Interviewer: The binder covers a patch of the bacterial transcriptional regulator MraZ that takes in its N-terminus, nearby strands and loops, and its C-terminal helices.

The target sequence is: MLLGTYPAKLAVNHRTSIPAPLRRELGEEIIIAKWYEGCLVLVGKSEFDALLTRIRGEKGLITQPVRGSEHFIFTSAYEVEMDAQGRMVIPESLIAYGGFGEDVYFLGVGDRVEIWSKQAWDGKEKEIVKEAPEYIEQLTKNGK

The starting design, a 63-residue helical minibinder, is: SKGKDIAEELLPLLAEALRKFMPDKKEAEKRIKKIEEHYNKSSDYESDIAYLVKMLDPVLANN

Here is the predicted structure of the unmutated complex.
Amino acid sequence: MLLGTYPAKLAVNHRTSIPAPLRRELGEEIIIAKWYEGCLVLVGKSEFDALLTRIRGEKGLITQPVRGSEHFIFTSAYEVEMDAQGRMVIPESLIAYGGFGEDVYFLGVGDRVEIWSKQAWDGKEKEIVKEAPEYIEQLTKNGK
Amino acid sequence: SKGKDIAEELLPLLAEALRKFMPDKKEAEKRIKKIEEHYNKSSDYESDIAYLVKMLDPVLANN
Repeated sequence: MLLGTYPAKLAVNHRTSIPAPLRRELGEEIIIAKWYEGCLVLVGKSEFDALLTRIRGEKGLITQPVRGSEHFIFTSAYEVEMDAQGRMVIPESLIAYGGFGEDVYFLGVGDRVEIWSKQAWDGKEKEIVKEAPEYIEQLTKNGK
Repeated sequence: SKGKDIAEELLPLLAEALRKFMPDKKEAEKRIKKIEEHYNKSSDYESDIAYLVKMLDPVLANN
């Protein structure tokens, strides 16, 4: 299971090391792609299809929002290329999308890894923490 | 302290959602156990809140 928050550096030529605990769980064949909210996703190649199925929902219906989401991820997906030291090189288009500087975070969030620029994640983390009490209240009220 | 309280409220909600909505119930229990073990070793409750929400949101998105 993919767990934890790991700070990392992105080198000038866009190399970065996948944190060892996450790399161990991801396996040897890893897919990188764009994800929602301006981050990237890493997932084991064998798990990629299951991840896309969760985006489609359990219904198996194809709608404009679901179709757009699937297309966005598919057209940006690459199999990770690693160097002799176990560092991956992030494609330029994904660097631009993520807005990456030299500091990044790897987040193990159960079924996937998310990669964020440090600045973007620091802001997002504060936003999530600020909104969490309202989020919990909505969940426990069970709606609307 | 407030961060700890919020995280303690989120953890049962995540466990309940995983049990209810994951197709593979045996995998759901394995994930819950690992999440609980990770949380119990953590002392950064604000990071834990964000982490738990990031895991909970996708589980609920299909329901």

What are the comparisons based on?

Designer: Structures and binding outcomes alike are computed, not measured. Each mutant is built on the running best and compared with it.

Interviewer: Binder S47, in helix 3, only grazes target T5 and E125. Would S47K make the binder better?

Designer: Probably not; predicted binding looks worse. The mutant cannot be placed reliably on the target, so its contacts are unknown. Lysine may be too long here.

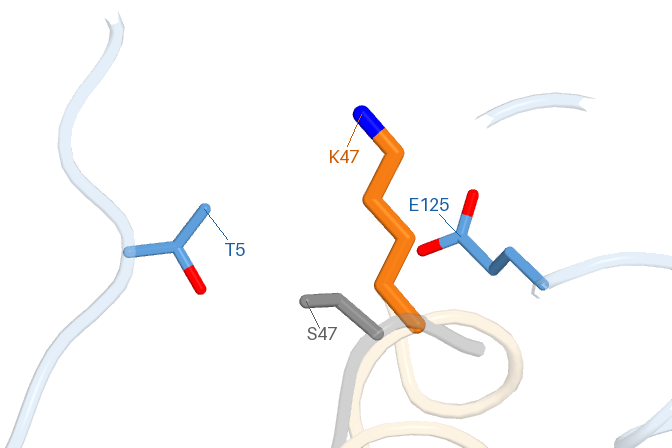
S47K near target T5 and E125, with the old side chain gray, the new one orange and target residues blue. In every panel, a dashed line is a polar contact in that particular model; the text goes by what most predictions agree on, which may be fewer bonds.

Interviewer: Binder R31, in helix 2, rests against target M1. Does R31M leave binding intact?

Designer: No, it is predicted to impair binding, and no dependable bound arrangement emerges. Methionine keeps a flexible nonpolar stem, so arginine's reach or charged tip may matter.

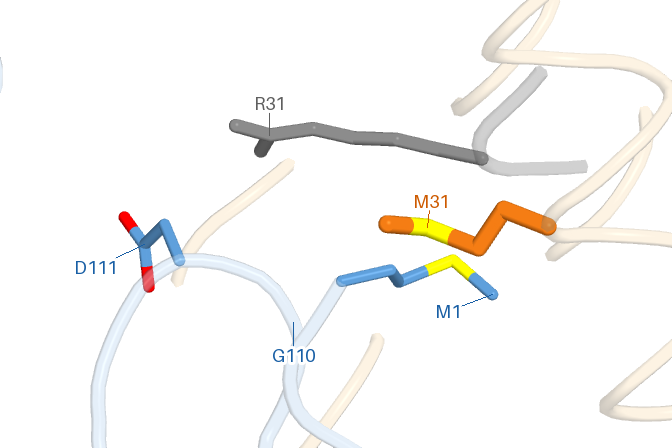
R31M with target M1, G110 and D111.

Interviewer: Binder Y51, in helix 3, touches target L3 and G4 and hydrogen-bonds to the G4 backbone. Would the Y51L mutant bind more weakly than the running best, or more strongly?

Designer: Much more strongly, the prediction says. Leucine sits against target G4, T5, L107 and W121, while binder S47 gains a hydrogen bond to target T5 and binder E46 comes near target E125. The smaller side chain probably fits this largely nonpolar spot better. Y51L is carried forward.

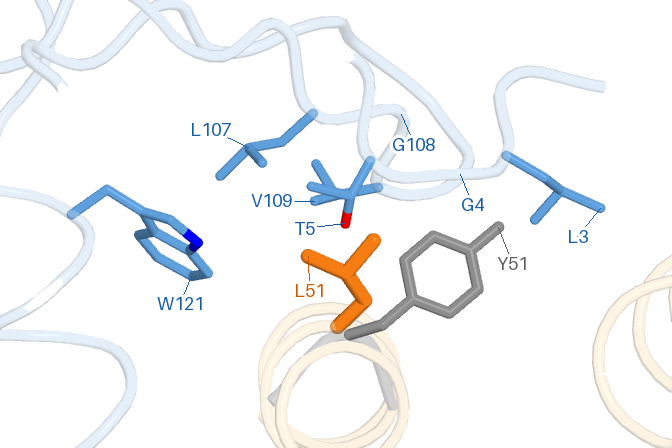
Y51L among target L3, G4, T5, L107 and W121.

Interviewer: Binder E46, in helix 3, lies on target V129, near the likewise negative E125. Does E46D leave binding unchanged?

Designer: Yes, essentially unchanged as modelled. Aspartate keeps both the contact and the like-charge neighbour, which may be why. Binder D57 loses a backbone hydrogen bond to target Y135 without evident cost. E46 stays.

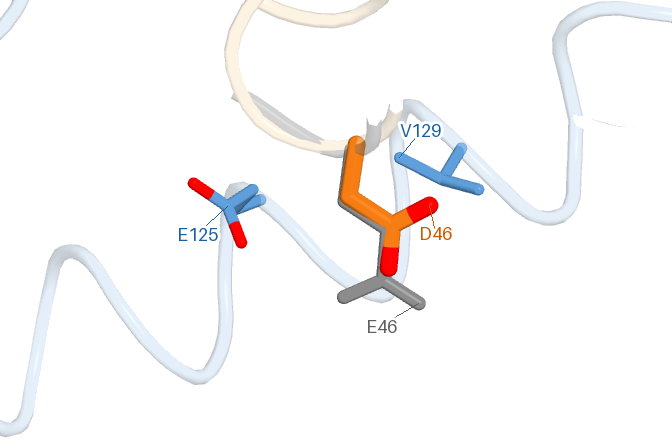
E46D beside target E125 and V129.

Interviewer: Binder A50, in helix 3, nestles against target W121, E125 and I128. Is binding impaired by A50L?

Designer: Yes, severely, by prediction. Leucine keeps those neighbours and adds target K124, but binder I49 shifts from target V129 to I128, binder L51 leaves target T5, and binder D57 loses its backbone hydrogen bond. The bulk probably pushes the helix out of position.

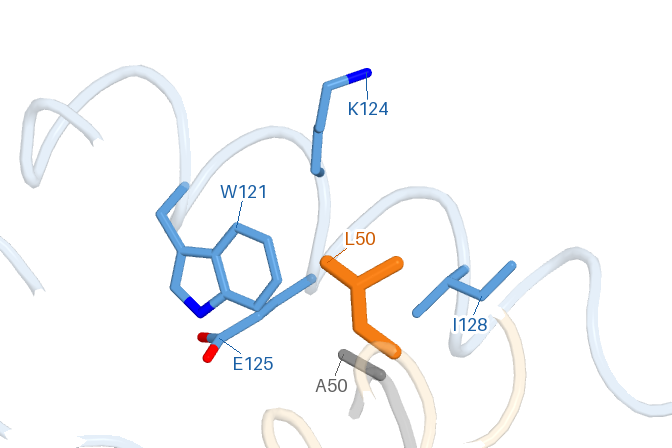
A50L against target W121, K124, E125 and I128.

Interviewer: Binder L10, in helix 1, contacts target Y135 and I136. Is the L10M mutant predicted to bind more strongly?

Designer: No, it appears to bind more weakly. Methionine retains I136 but loses Y135, suggesting that branched leucine better fits this hydrophobic face of the target helix.

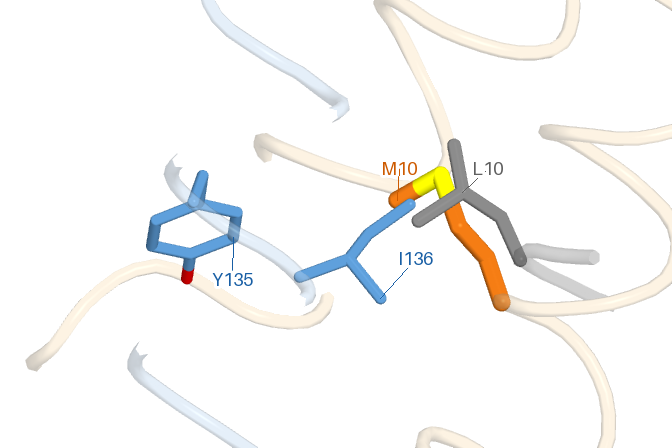
L10M beside target Y135 and I136.

Interviewer: Binder I6, also in helix 1, leans on target P133. Would I6D make the binder better?

Designer: Probably not; computed binding looks unchanged. Aspartate touches target I136 instead, and binder L13 reaches target L139, while binder I35 loses target L3 and binder D57 its backbone hydrogen bond. These shifts may cancel out. I6 stays.

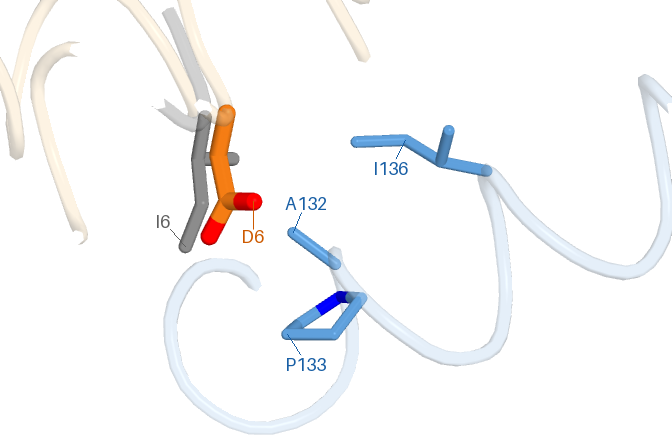
I6D with target A132, P133 and I136.

Interviewer: Binder K54, in helix 3, forms salt bridges with target E37 and E114 and lies along V109 and W121. Does K54R leave binding intact?

Designer: Yes, predicted binding is essentially untouched. Arginine keeps those interactions and adds target I128, but approaches the target's positive R112 and K124, and binder I35 loses target L3. Keeping the salt bridges probably matters most. K54 stays.

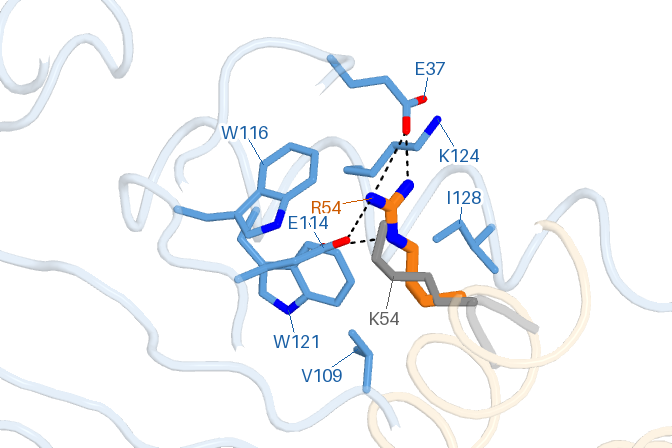
K54R among target E37, V109, E114, W121, K124 and I128.

Interviewer: Back to binder E46, on target V129 and near E125. Would the E46K mutant bind more weakly than the running best, or more strongly?

Designer: Probably neither; the predictions are roughly equal. Lysine still touches V129 and removes the like-charge pairing, while binder L51 loses target T5. That repulsion seems to cost little.

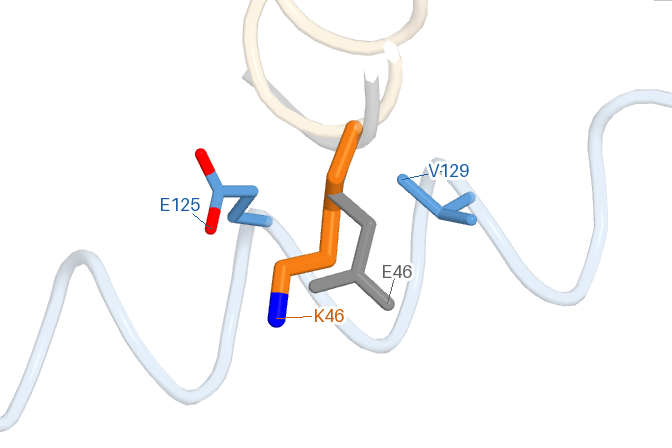
E46K beside target E125 and V129.

Interviewer: Does E46R, replacing the same glutamate on target V129, leave binding unchanged?

Designer: Yes, no real change is expected. Arginine touches both target E125 and V129. Every residue tried here keeps the V129 contact, and charge appears unimportant. E46 stays.

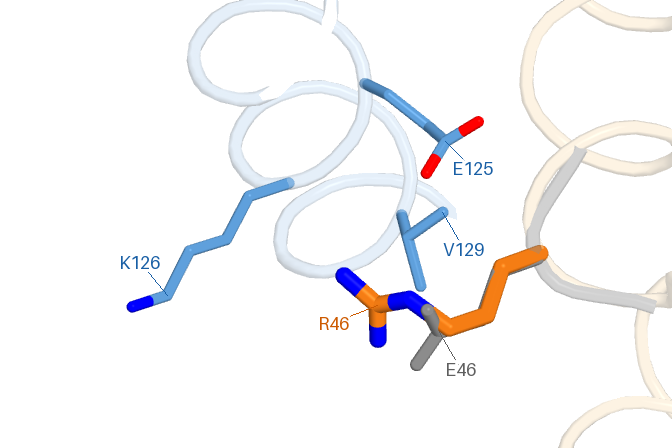
E46R with target E125, K126 and V129.

Interviewer: In the running best, binder S47 hydrogen-bonds to target T5. Is binding impaired by S47D?

Designer: Yes, it is predicted to suffer. Aspartate loses that bond and replaces binder E46 as the negative charge near target E125. Binder D57 also loses its backbone hydrogen bond, though binder L13 gains target L139. Since lysine also fares poorly in the starting design, this position probably prefers something small and neutral.

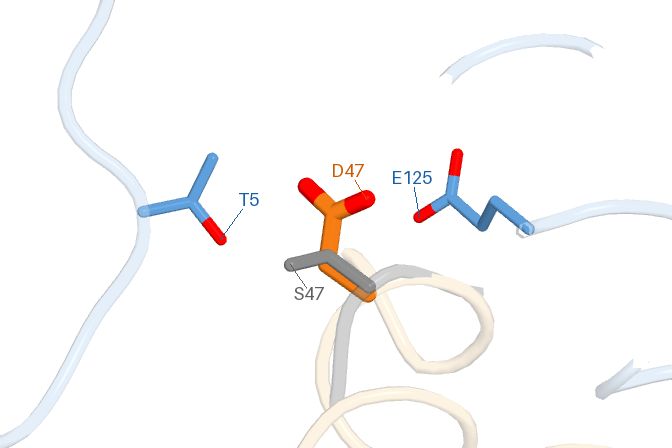
S47D near target T5 and E125.

Interviewer: Binder L10 still rests on target Y135 and I136. Is the L10R mutant predicted to bind more strongly?

Designer: No, it appears to bind far more weakly, and its placement is uncertain. A charged group is probably costly against these hydrophobic side chains.

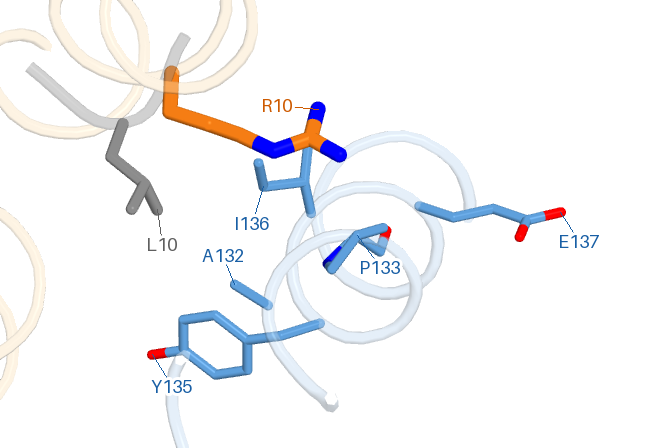
L10R overlaid on the earlier design's pose, near target P133, Y135 and I136.

Interviewer: Would R31L, replacing the binder arginine against target M1, make the binder better?

Designer: Probably not; predicted binding looks much worse, with no trustworthy complex to inspect. Both nonpolar replacements fall short, hinting that length or charge matters, but the M1 contact alone doesn't explain so large a drop.

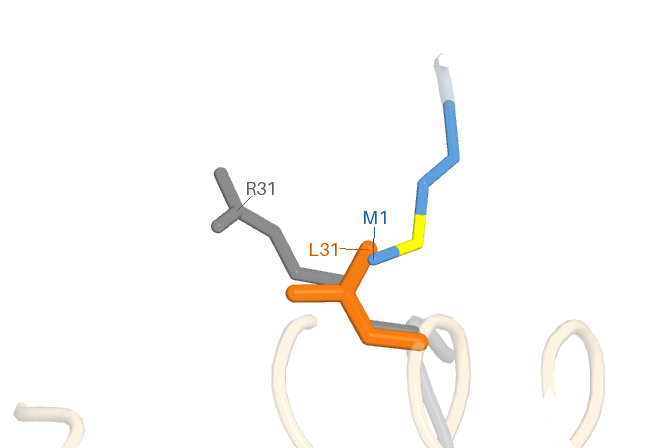
R31L overlaid on the earlier design's pose, beside target M1.

Interviewer: Binder K54 pairs with target E37 and E114 and contacts V109 and W121. Does K54N leave binding intact?

Designer: No, it greatly impairs modelled binding. Asparagine loses the salt bridges and only brushes target V109, W121 and I128, while binder L51 loses target T5 and W121. Given that arginine is tolerated, the site seems to need a long side chain with a positive tip.

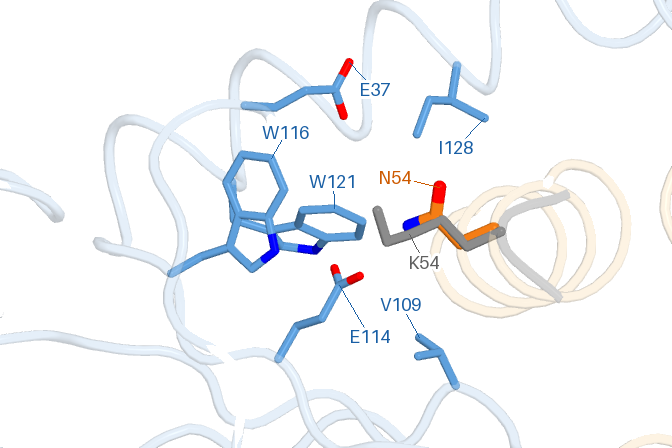
K54N among target E37, V109, E114, W121 and I128.

Interviewer: Binder D57, in helix 3, hydrogen-bonds to target Y135. Would the D57L mutant bind more weakly than the running best, or more strongly?

Designer: Probably neither; they are computed to be about equal. Leucine lies against Y135, perhaps trading hydrogen bonding for comparable nonpolar contact. Binder L56 loses that tyrosine, while binder L13 and K54 gain target L139 and I128, respectively. D57 stays.

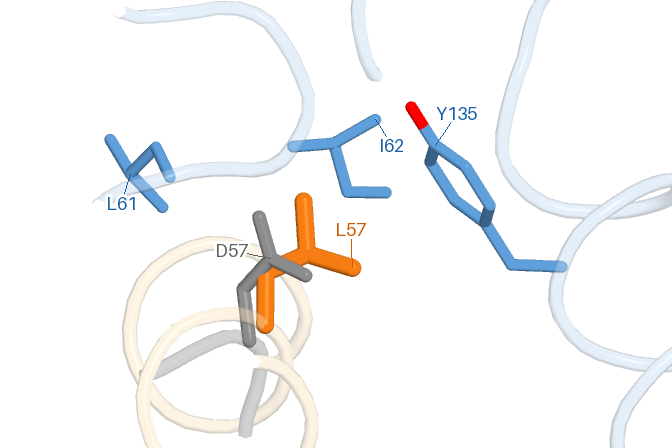
D57L with target L61, I62 and Y135.

Interviewer: Binder G3, in helix 1, has no lasting contact with the target. Does G3Y leave binding unchanged?

Designer: No, predicted binding goes up. Tyrosine reaches target V129, probably covering nonpolar surface that glycine cannot, and replacing glycine may also steady the helix. Binder I35 loses target L3, and binder E46 is no longer close to target E125. G3Y joins the running best.

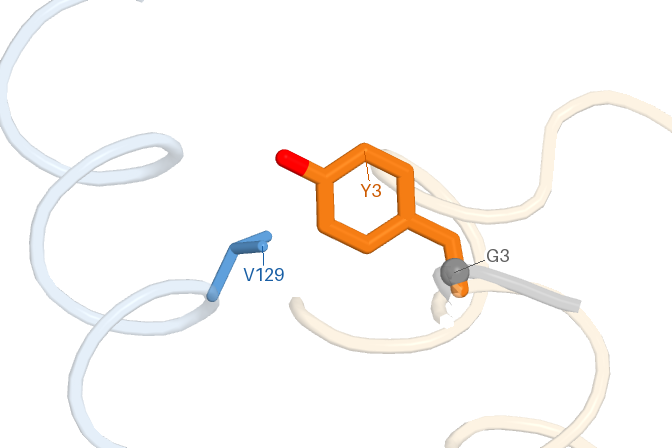
G3Y beside target V129.

Interviewer: Binder P58, in helix 3, makes no consistent contact with the target. Is binding impaired by P58D?

Designer: Not at all; it is predicted to be enhanced. Aspartate forms a salt bridge with target R112. Binder I35 regains target L3 and binder D57 picks up a hydrogen bond to target Y135, although binder K54 now sits near the positive R112. The new charge pair is a plausible cause, and removing proline may relax the helix. P58D is carried forward.

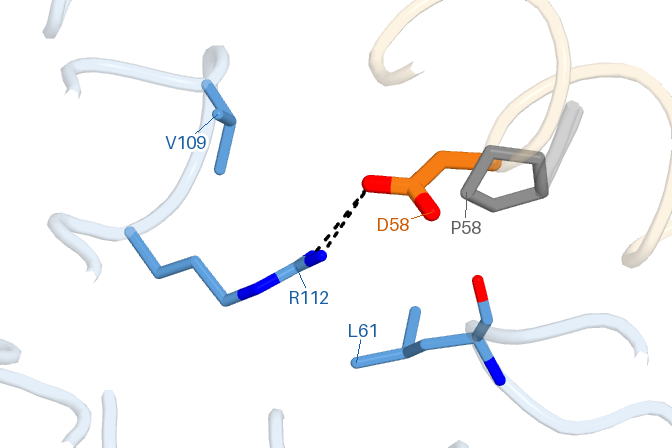
P58D with target L61, V109 and R112.

Interviewer: Which design ranks best overall?

Designer: The one with the substitutions G3Y/Y51L/P58D. Its interface is confidently modelled, and it is predicted to bind far better than the start.

Its sequence is: SKYKDIAEELLPLLAEALRKFMPDKKEAEKRIKKIEEHYNKSSDYESDIALLVKMLDDVLANN

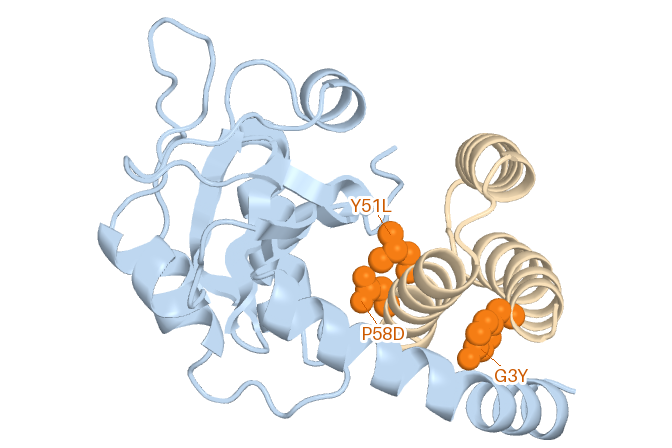
The whole final complex, with the target pale blue, the binder pale orange and the G3Y/Y51L/P58D side chains as orange spheres.

Interviewer: What does this target want from a binder?

Designer: The predictions favor an interface centred on binder helix 3. That means a small residue at 50 against target W121, E125 and I128, leucine at 51 against target L107 and W121, and serine at 47 to hydrogen-bond with target T5. They also favor lysine or arginine at 54 to reach target E114, and aspartate at 58 to pair with target R112.

On the other binder helices, they favor tyrosine at 3 over target V129, leucine at 10 on target Y135 and I136, and arginine at 31 beside target M1. Binder positions 6, 46 and 57 tolerate the substitutions tried. The choices predicted to weaken binding are bulk at 50, either charge at 47, methionine or especially arginine at 10, nonpolar replacements at 31, and a short neutral side chain at 54.